# Study Guide: A Nanobody Against a VapC Toxin

## The target and its site

The target is a VapC family toxin from Isoptericola, the toxin half of a type II toxin-antitoxin system; the sequence here may be a single domain of it. VapC toxins are typically RNA-cutting enzymes.

Target: MTAVVDASILAEYLVGSDAGMTARRHFAAHDSDLHAPDHAFIEVMTVLRGWDLGGHVPSARLGSALEDLSIVPLRRWPVDRLRGRIWALRQNISAYDAGYIALAEQLDASLLTADRHLERAAERFSPCAVELIAASTGR

The binder is a nanobody, which meets its target mainly through three loops, CDR1, CDR2 and CDR3. Residues are numbered sequentially along each chain.

Starting nanobody: QVQLQESGGGLVQAGGSLRLSCAASGSSISNMLLGWYRQAPGKQRELVAVILGGRINYADSVKGRFTISRDNAKNTVYLQMDSLRPEDTAVYYCNAFDINSDEPGYWGQGTQVTVSS

Predicted structure:
């Protein structure tokens, strides 16, 4: 079964948090067939930056997470192909969140996230399956 | 290119039922994301129900009362509306989106549903 990952769960995975360890098991359950839209990569760096500035994760571990991001076996998708569906969702869902949902719809994939707001948006406005893993970093 | 035509709207008493139909022409809808939306006067258009393959989702306000379905052989999507309330009064729109395309989705012209108390 194919999975789409968002920035929240990908960041947890990269730093090896408790949520990241849980995510590893979920990834294995999807045969490690992982996908993300390209904007996930900017959002991951935004999450990691916030953890650095907030003192939640040691800087050395964040540096390692950035290196690991470049080698995660993750298929990347251009956002432009998703623009019609993102626009269709605009009344209820941010463009960032809609990108994850649109990709999950296109791939008939489960959406894996640590972000309750994204999980709720998907449950309310999309038929895609959603798997919420409780965040453990940055409380 | 897909053209959508809604039908089945009308006036119904609270507690009643209606079945909306959305007939598609131009292309098959079998692999499309299909949905019903509604817009009450002075309000934004809101999602009512969506279907993609075997997966279905409903707005909280209609869950348990409305059922989306489709008949691929007739190239038609349906909305069965039971236990109707005055709050369900709106123009109902059918939407079809080819998830493998970067084109905007297709919309019908809408059908009015009015629920009297």
């Amino acid at each position: 079964m194919t999975a789409v990952v968002d920035a929240s769960i990908l960041a947890e995975y990269l730093v090896g948090s408790d949520a990241g360890m849980t995510a590893r098991r979920h990834f294995a359950a999807h045969d490690s067939d992982l996908h993300a839209p390209d904007h996930a990569f900017i959002e991951v760096m935004t999450v990691l930056r916030g953890w650095d500035l907030g003192g939640h994760v040691p800087s050395a571990r964040l540096g390692s997470a950035l290196e690991d991001l470049s080698i995660v076996p993750l298929r990347r998708w251009p956002v432009d192909r998703l623009r019609g569906r993102i626009w269709a969702l605009r009344q209820n869902i941010s463009a960032y969140d809609a990108g994850y949902i649109a990709l999950a719809e296109q791939l008939d994939a489960s959406l894996l996230t640590a972000d309750r707001h994204l999980e709720r948006a998907a449950e309310r406005f999309s038929p895609c399956a959603v798997e919420l893993i409780a965040a453990s970093t940055g409380r | 290119q897909v053209q959508l035509q809604e039908s089945g709207g009308g006036l119904v008493q609270a507690g009643g039922s209606l079945r909306l139909s959305c007939a598609a022409s131009g292309s098959s809808i079998s692999n499309m994301l299909l949905g019903w939306y509604r817009q009450a006067p002075g309000k934004q258009r809101e999602l009512v129900a969506v279907i993609l393959g075997g997966r279905i989702n409903y707005a909280d306000s209609v869950k348990g009362r409305f059922t989306i379905s489709r008949d691929n052989a007739k190239n038609t999507v349906y909305l069965q509306m039971d236990s109707l309330r005055p709050e369900d009064t709106a123009v109902y729109y059918c939407n079809a989106f080819d998830i493998n395309s970067d084109e905007p989705g297709y919309w019908g012209q809408g059908t009015q549903v009015t629920v009297s108390s």

The site combines helix residues (D80 to R85, A88, E105, Q106, E123 to F125) with loop residues (D108 and S126 to A129). It is rich in arginine, with acidic spots at E105 and D108 and nonpolar surface at F125 and P127. Every structure and binding effect below is a computer estimate, not a measurement, and only experiments could confirm it.

Each mutant is compared with the template, the best design so far. A mutant predicted to bind better becomes the new template; otherwise the template stays.

## CDR2, position 53

Problem: What happens to binding in the mutant with G to R at position 53, in CDR2?

Solution: It likely goes up, and R53 joins the template. The starting design has no reliably modelled placement on the target, so G53 offers no contacts for comparison. In the mutant, the R53 side chain hydrogen-bonds to the backbone of the target's E105 and Q106 and lies against D108. A plausible reason is that a long, positive side chain suits this acidic neighbourhood, where glycine has no side chain to offer.

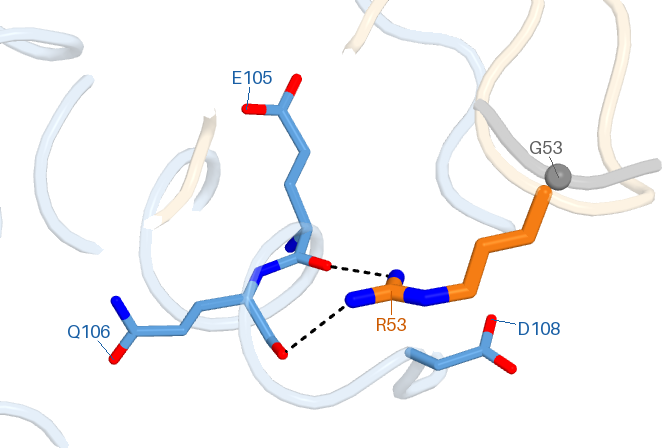
G to R at position 53, with the old side chain in gray, the new one in orange and the target's E105, Q106 and D108 in blue. Here and below, any dashes link polar atoms that lie close in one sampled model; only those that persist from model to model count as bonds in the text.

## CDR3, positions 97 to 102

Problem: Does the mutant with F to W at position 97 and S to F at position 101, both in CDR3, outperform the template at binding?

Solution: No, the two are predicted to perform about alike, so F97 and S101 stay. W97 touches the same target residues as F97 did: G84, R85 and A88. S101 makes only slight contact with G84, whereas F101 reaches L82, R85, A102, E105 and Q106 and adds a backbone-to-backbone hydrogen bond with G84. Meanwhile, the binder's D102 loses its packing and salt bridge with the target's R83. Perhaps that loss offsets the new contacts, though the pair cannot be separated.

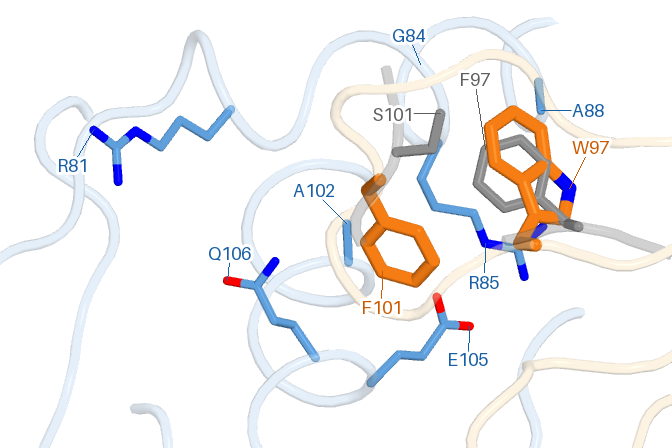
F to W at position 97 and S to F at position 101, with the target's R81, G84, R85, A88, A102, E105 and Q106.

Problem: Say whether D to N at position 102, in CDR3, raises binding.

Solution: It does, by prediction, and N102 is carried forward. D102 packs on the target's R83 and forms a salt bridge with it. N102 has no charge, so the salt bridge goes, while the side chain packs on both R81 and R83. The contacts do not really explain the predicted gain, since losing a salt bridge would ordinarily point the other way. The mutant is a reminder that a charge pair is not always worth keeping.

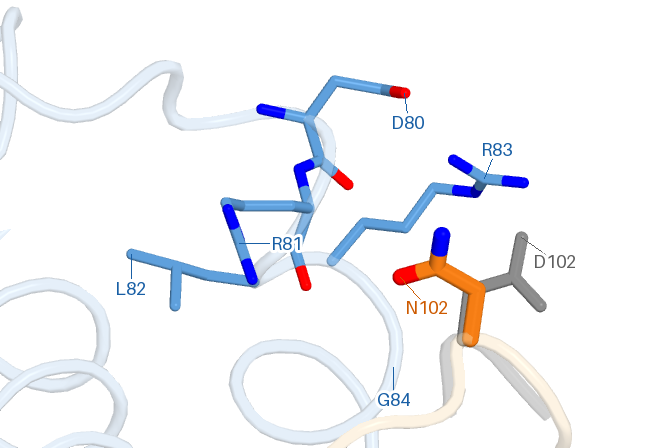
D to N at position 102, with the target's D80, R81, L82, R83 and G84.

## CDR1 and CDR3, positions 33 and 97 to 102

Problem: Would L to E at position 33, in CDR1, together with F to N at position 97, in CDR3, leave the binder binding the target any differently from the template?

Solution: Yes, far more weakly, by prediction, so L33 and F97 remain. In the template, L33 packs on the target's R85 and P127, and F97 packs on G84 and R85. The mutant has no dependable modelled placement, so neither new side chain has contacts to read. Both mutations swap a nonpolar side chain for a polar or charged one, which may cost packing. Which matters more is unknown.

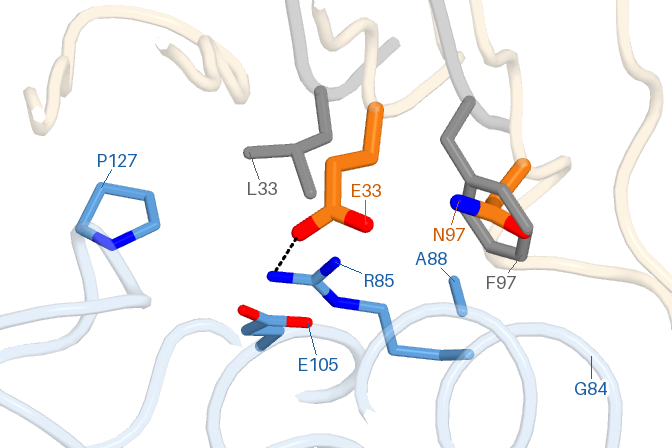
L to E at position 33 and F to N at position 97, with the target's G84, R85, A88, E105 and P127.

Problem: Could you give your best estimate of whether N to H at position 102 strengthens, weakens or preserves binding to the target?

Solution: It weakens binding, by this estimate, and N102 stays. Both side chains pack on the target's R81 and R83, so the listed contacts do not account for the drop. Histidine's bulkier, ring-shaped side chain may simply fit less well here than the compact asparagine.

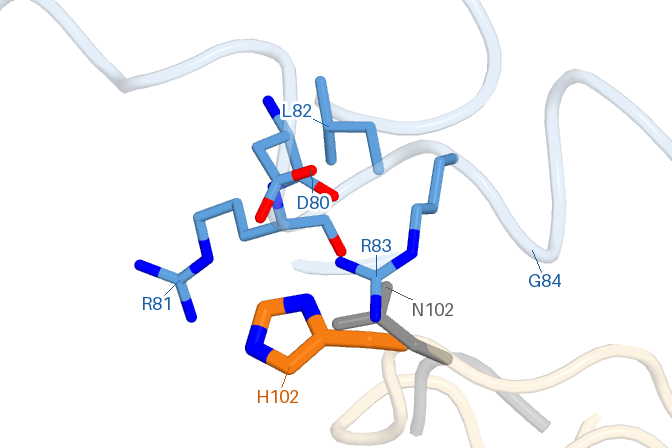
N to H at position 102, with the target's D80, R81, L82, R83 and G84.

Problem: What happens to binding in the mutant with F to Y at position 97 and I to L at position 99, both in CDR3?

Solution: It likely goes down, and the template is unchanged. Y97 keeps the packing on the target's G84 and R85, and its side chain adds a hydrogen bond to the backbone of R85. At position 99, the template's I99 makes a hydrogen bond from its own backbone to Q106. L99 packs on R85 and E105 instead, without that bond. Losing it may outweigh the gain at 97, but the two mutations are not tested apart.

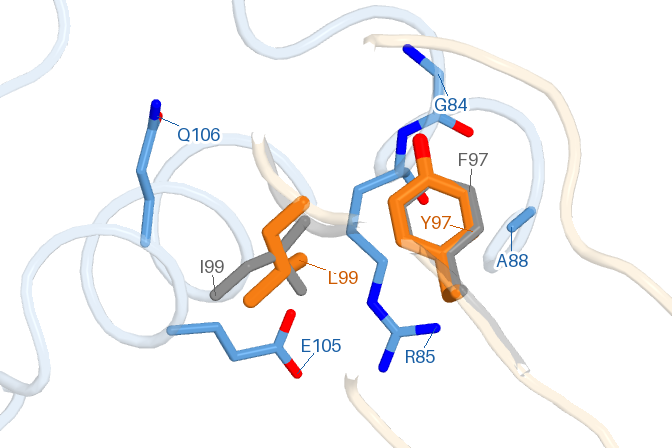
F to Y at position 97 and I to L at position 99, with the target's G84, R85, A88, E105 and Q106.

## CDR1 and CDR2, positions 33 and 53

Problem: Does the mutant with L to F at position 33 outperform the template at binding?

Solution: No, it is predicted to underperform by a wide margin, and L33 stays. L33 packs on the target's R85 and P127; with F33, the model finds no trustworthy placement. Phenylalanine is nonpolar too, so greasiness alone does not seem to be enough. Its larger, flat ring may be too bulky for this spot.

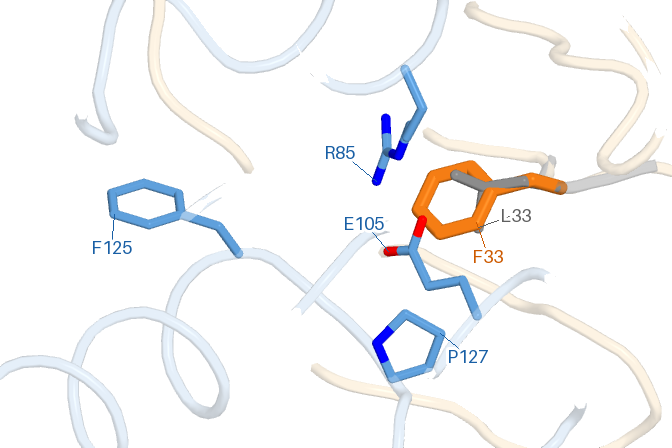
L to F at position 33, with the target's R85, E105, F125 and P127.

Problem: Say whether R to P at position 53 raises binding.

Solution: It doesn't; it is predicted to lower it greatly, so R53 is kept. In the template, the R53 side chain hydrogen-bonds to the backbone of the target's E105, packs on D108 and forms a salt bridge with it. The mutant's placement cannot be modelled with confidence. Proline's side chain is uncharged and cannot hydrogen-bond, so it probably cannot replace what arginine does here.

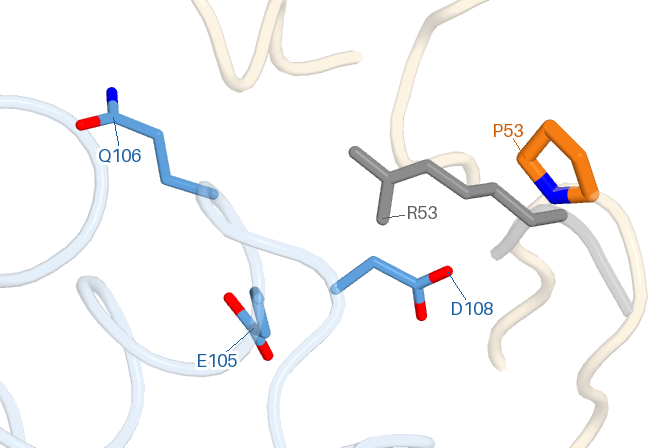
R to P at position 53, with the target's E105, Q106 and D108.

## CDR3 and CDR1, positions 100, 97 and 32

Problem: Would N to F at position 100, in CDR3, leave the binder binding the target any differently from the template?

Solution: Yes, more strongly, by prediction, and F100 enters the template. N100 hardly meets the target, with slight contact at Q106, while F100 packs properly against that residue. Nearby, the binder's I99 also comes to pack on Q106, and the N102 side chain gains a hydrogen bond to the backbone of G84. The larger aromatic surface likely helps by covering more of Q106.

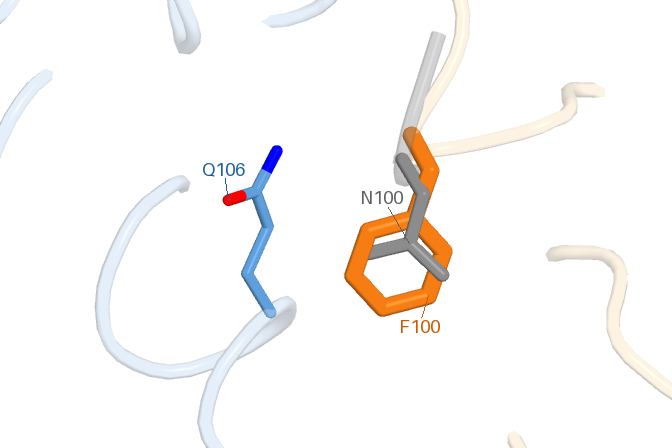
N to F at position 100, with the target's Q106.

Problem: Could you give your best estimate of whether M to F at position 32, in CDR1, with F to Q at position 97, in CDR3, strengthens, weakens or preserves binding?

Solution: It strengthens binding, by this estimate, and both mutations are carried forward. Neither M32 nor F32 holds a steady contact with the target. F97 packs on G84, R85 and A88; Q97 packs on R85 alone, but its side chain hydrogen-bonds to the backbone of G84. Elsewhere, L33 stops packing on P127, and R53 loses its hydrogen bond to the backbone of Q106. Glutamine's ability to hydrogen-bond may help, yet the share owed to F32 is unknown.

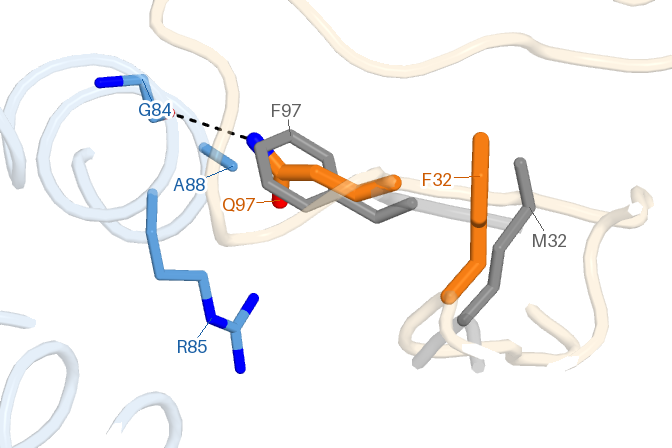
M to F at position 32 and F to Q at position 97, with the target's G84, R85 and A88.

## CDR2, positions 52 and 57, with CDR1 and CDR3

Problem: What happens to binding in the mutant with L to E at position 52, in CDR2, and F to S at position 100, in CDR3?

Solution: It likely goes down, and by a lot, so L52 and F100 stay. In the template, L52 packs on the target's E105 and F100 packs on Q106. No credible placement emerges for the mutant. Both mutations give up nonpolar surface, a likely cost, but this pair cannot show which one does the damage.

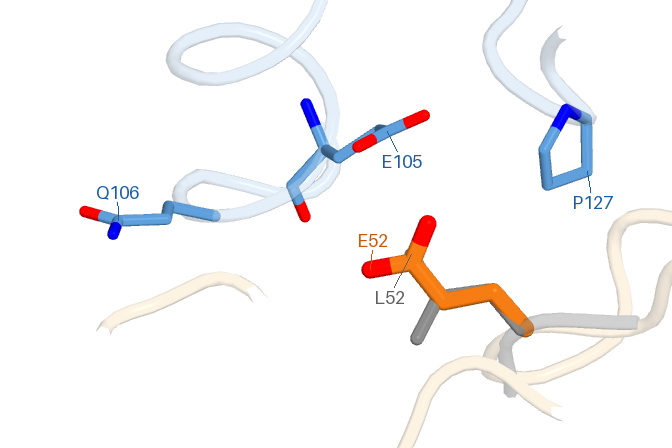
L to E at position 52, with the mutant laid onto the earlier design's pose and the target's E105, Q106 and P127 drawn.

Problem: Does the mutant with L to V at position 34, in CDR1, and N to M at position 57, in CDR2, outperform the template at binding?

Solution: Yes, it is predicted to outperform it, and V34 and M57 join the template. Position 34 has no steady target contact before or after. The N57 side chain hydrogen-bonds to the backbone of the target's E123 and S126 and packs on S126 and P127. M57 gives up those bonds but packs on R124, F125, S126 and P127. N102 also gains a hydrogen bond to the backbone of D80. Nonpolar methionine plausibly suits F125 and P127, though V34 may contribute.

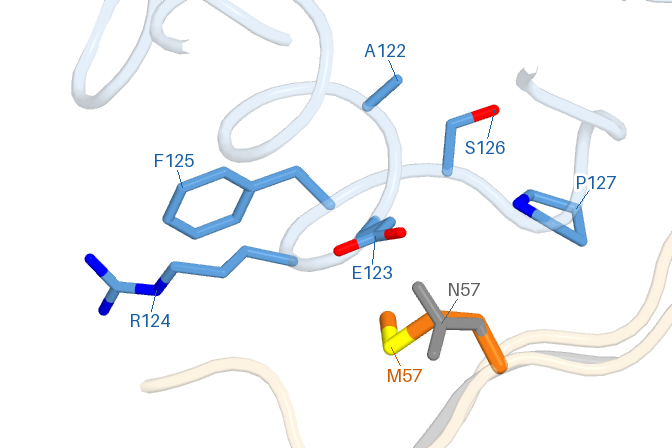
N to M at position 57, with the target's A122, E123, R124, F125, S126 and P127.

Problem: Say whether M to Y at position 57, with N to E at position 102, raises binding.

Solution: It doesn't; it is predicted to lower it severely, and M57 and N102 remain. The template's M57 packs on R124, F125, S126 and P127, while the N102 side chain hydrogen-bonds to the backbone of D80 and G84 and packs on R83. The mutant's pose is too uncertain to show replacements. Both new side chains are larger than the old ones and may fit poorly, but the blame cannot be divided.

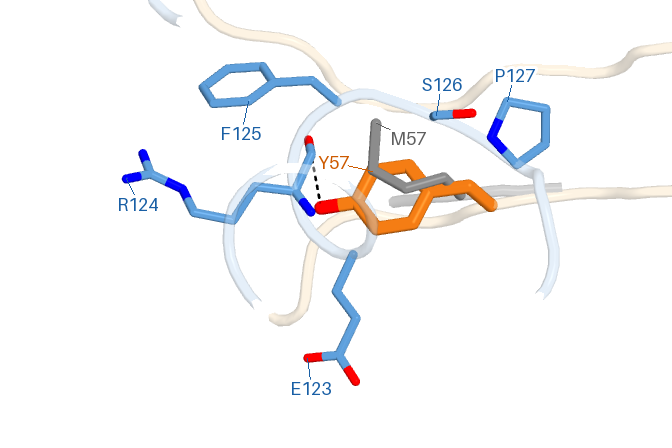
M to Y at position 57, with the target's E123, R124, F125, S126 and P127.

Problem: Would L to Y at position 33 and L to R at position 52 leave the binder binding the target any differently from the template?

Solution: Yes, much more weakly, by prediction, so both leucines stay. L33 packs on the target's R85 and L52 on E105; the mutant yields no reliable pose. A positive R52 might look attractive beside the acidic E105, but any such benefit does not rescue the pair. Replacing two compact nonpolar side chains with larger, more polar ones is the likely problem.

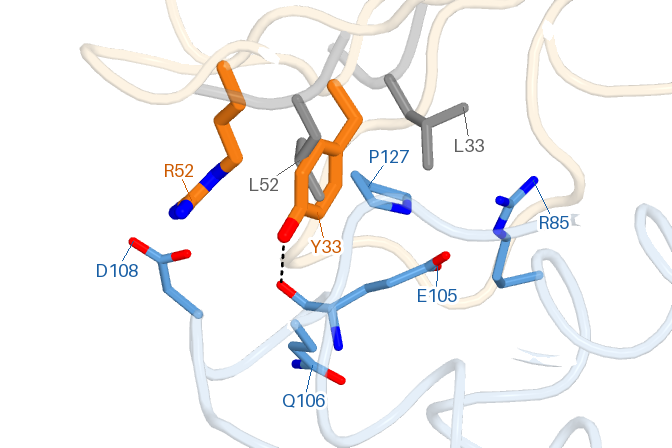
L to Y at position 33 and L to R at position 52, with the target's R85, E105, Q106, D108 and P127.

Problem: Could you give your best estimate of whether L to D at position 52 strengthens, weakens or preserves binding to the target?

Solution: It weakens binding drastically, by this estimate, and L52 is kept. L52 packs on the target's E105, and with D52 the modelled placement is lost. This mutation stands alone, so the predicted drop belongs to position 52. Putting a charged side chain where a nonpolar one packs is the probable cause.

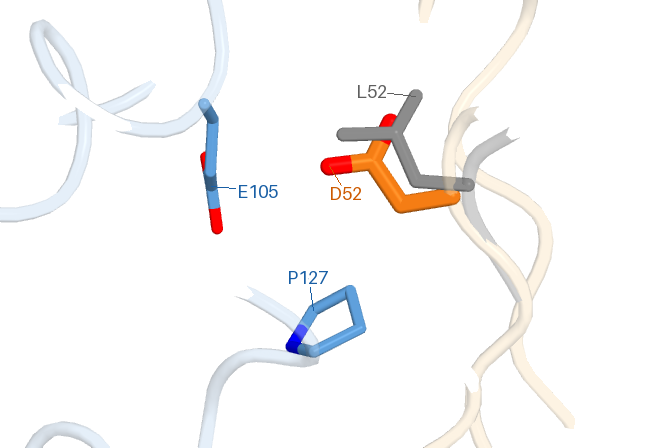
L to D at position 52, with the mutant laid onto the earlier design's pose and the target's E105 and P127 drawn.

## The whole interface

The best design overall is the template that gained V34 and M57. It also carries F32, R53, Q97, F100 and N102, and is predicted to bind far better than the starting nanobody.

Final nanobody: QVQLQESGGGLVQAGGSLRLSCAASGSSISNFLVGWYRQAPGKQRELVAVILRGRIMYADSVKGRFTISRDNAKNTVYLQMDSLRPEDTAVYYCNAQDIFSNEPGYWGQGTQVTVSS

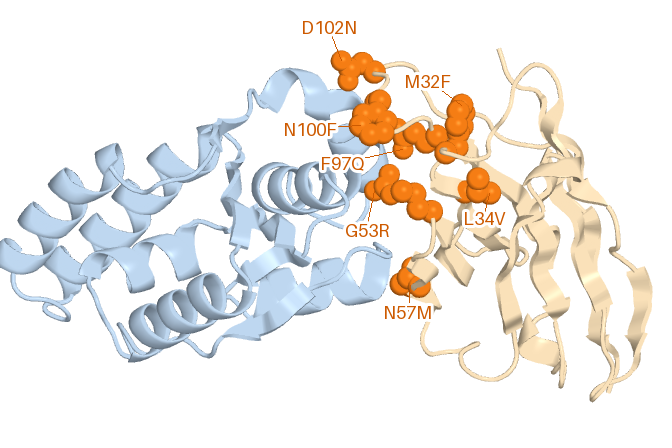
The whole final complex, with the target in pale blue, the binder in pale orange and the side chains that differ from the start as orange spheres.

## What this target wants from a binder

The predictions favor a positive, hydrogen-bonding side chain at binder position 53, where arginine meets E105 and D108. The binder's R55 also forms a salt bridge with D108. Positions 33 and 52 favor leucine: phenylalanine at 33 and aspartate at 52 are each predicted to fail alone, and the paired mutants there are too.

At position 57, nonpolar methionine appears to suit F125 and P127, helped by the framework's L47 on F125 and by V50 on P127. The evidence at 57 comes only from paired mutations. In CDR3, F100 covers Q106, I99 adds packing and a backbone hydrogen bond there, and compact N102 is preferred to aspartate or histidine beside R83. Glutamine at 97 looks favorable, but it arrives together with F32.

What to avoid, on these predictions, is charge at position 52, bulk at 33, proline at 53, and the assumption that a salt bridge always pays.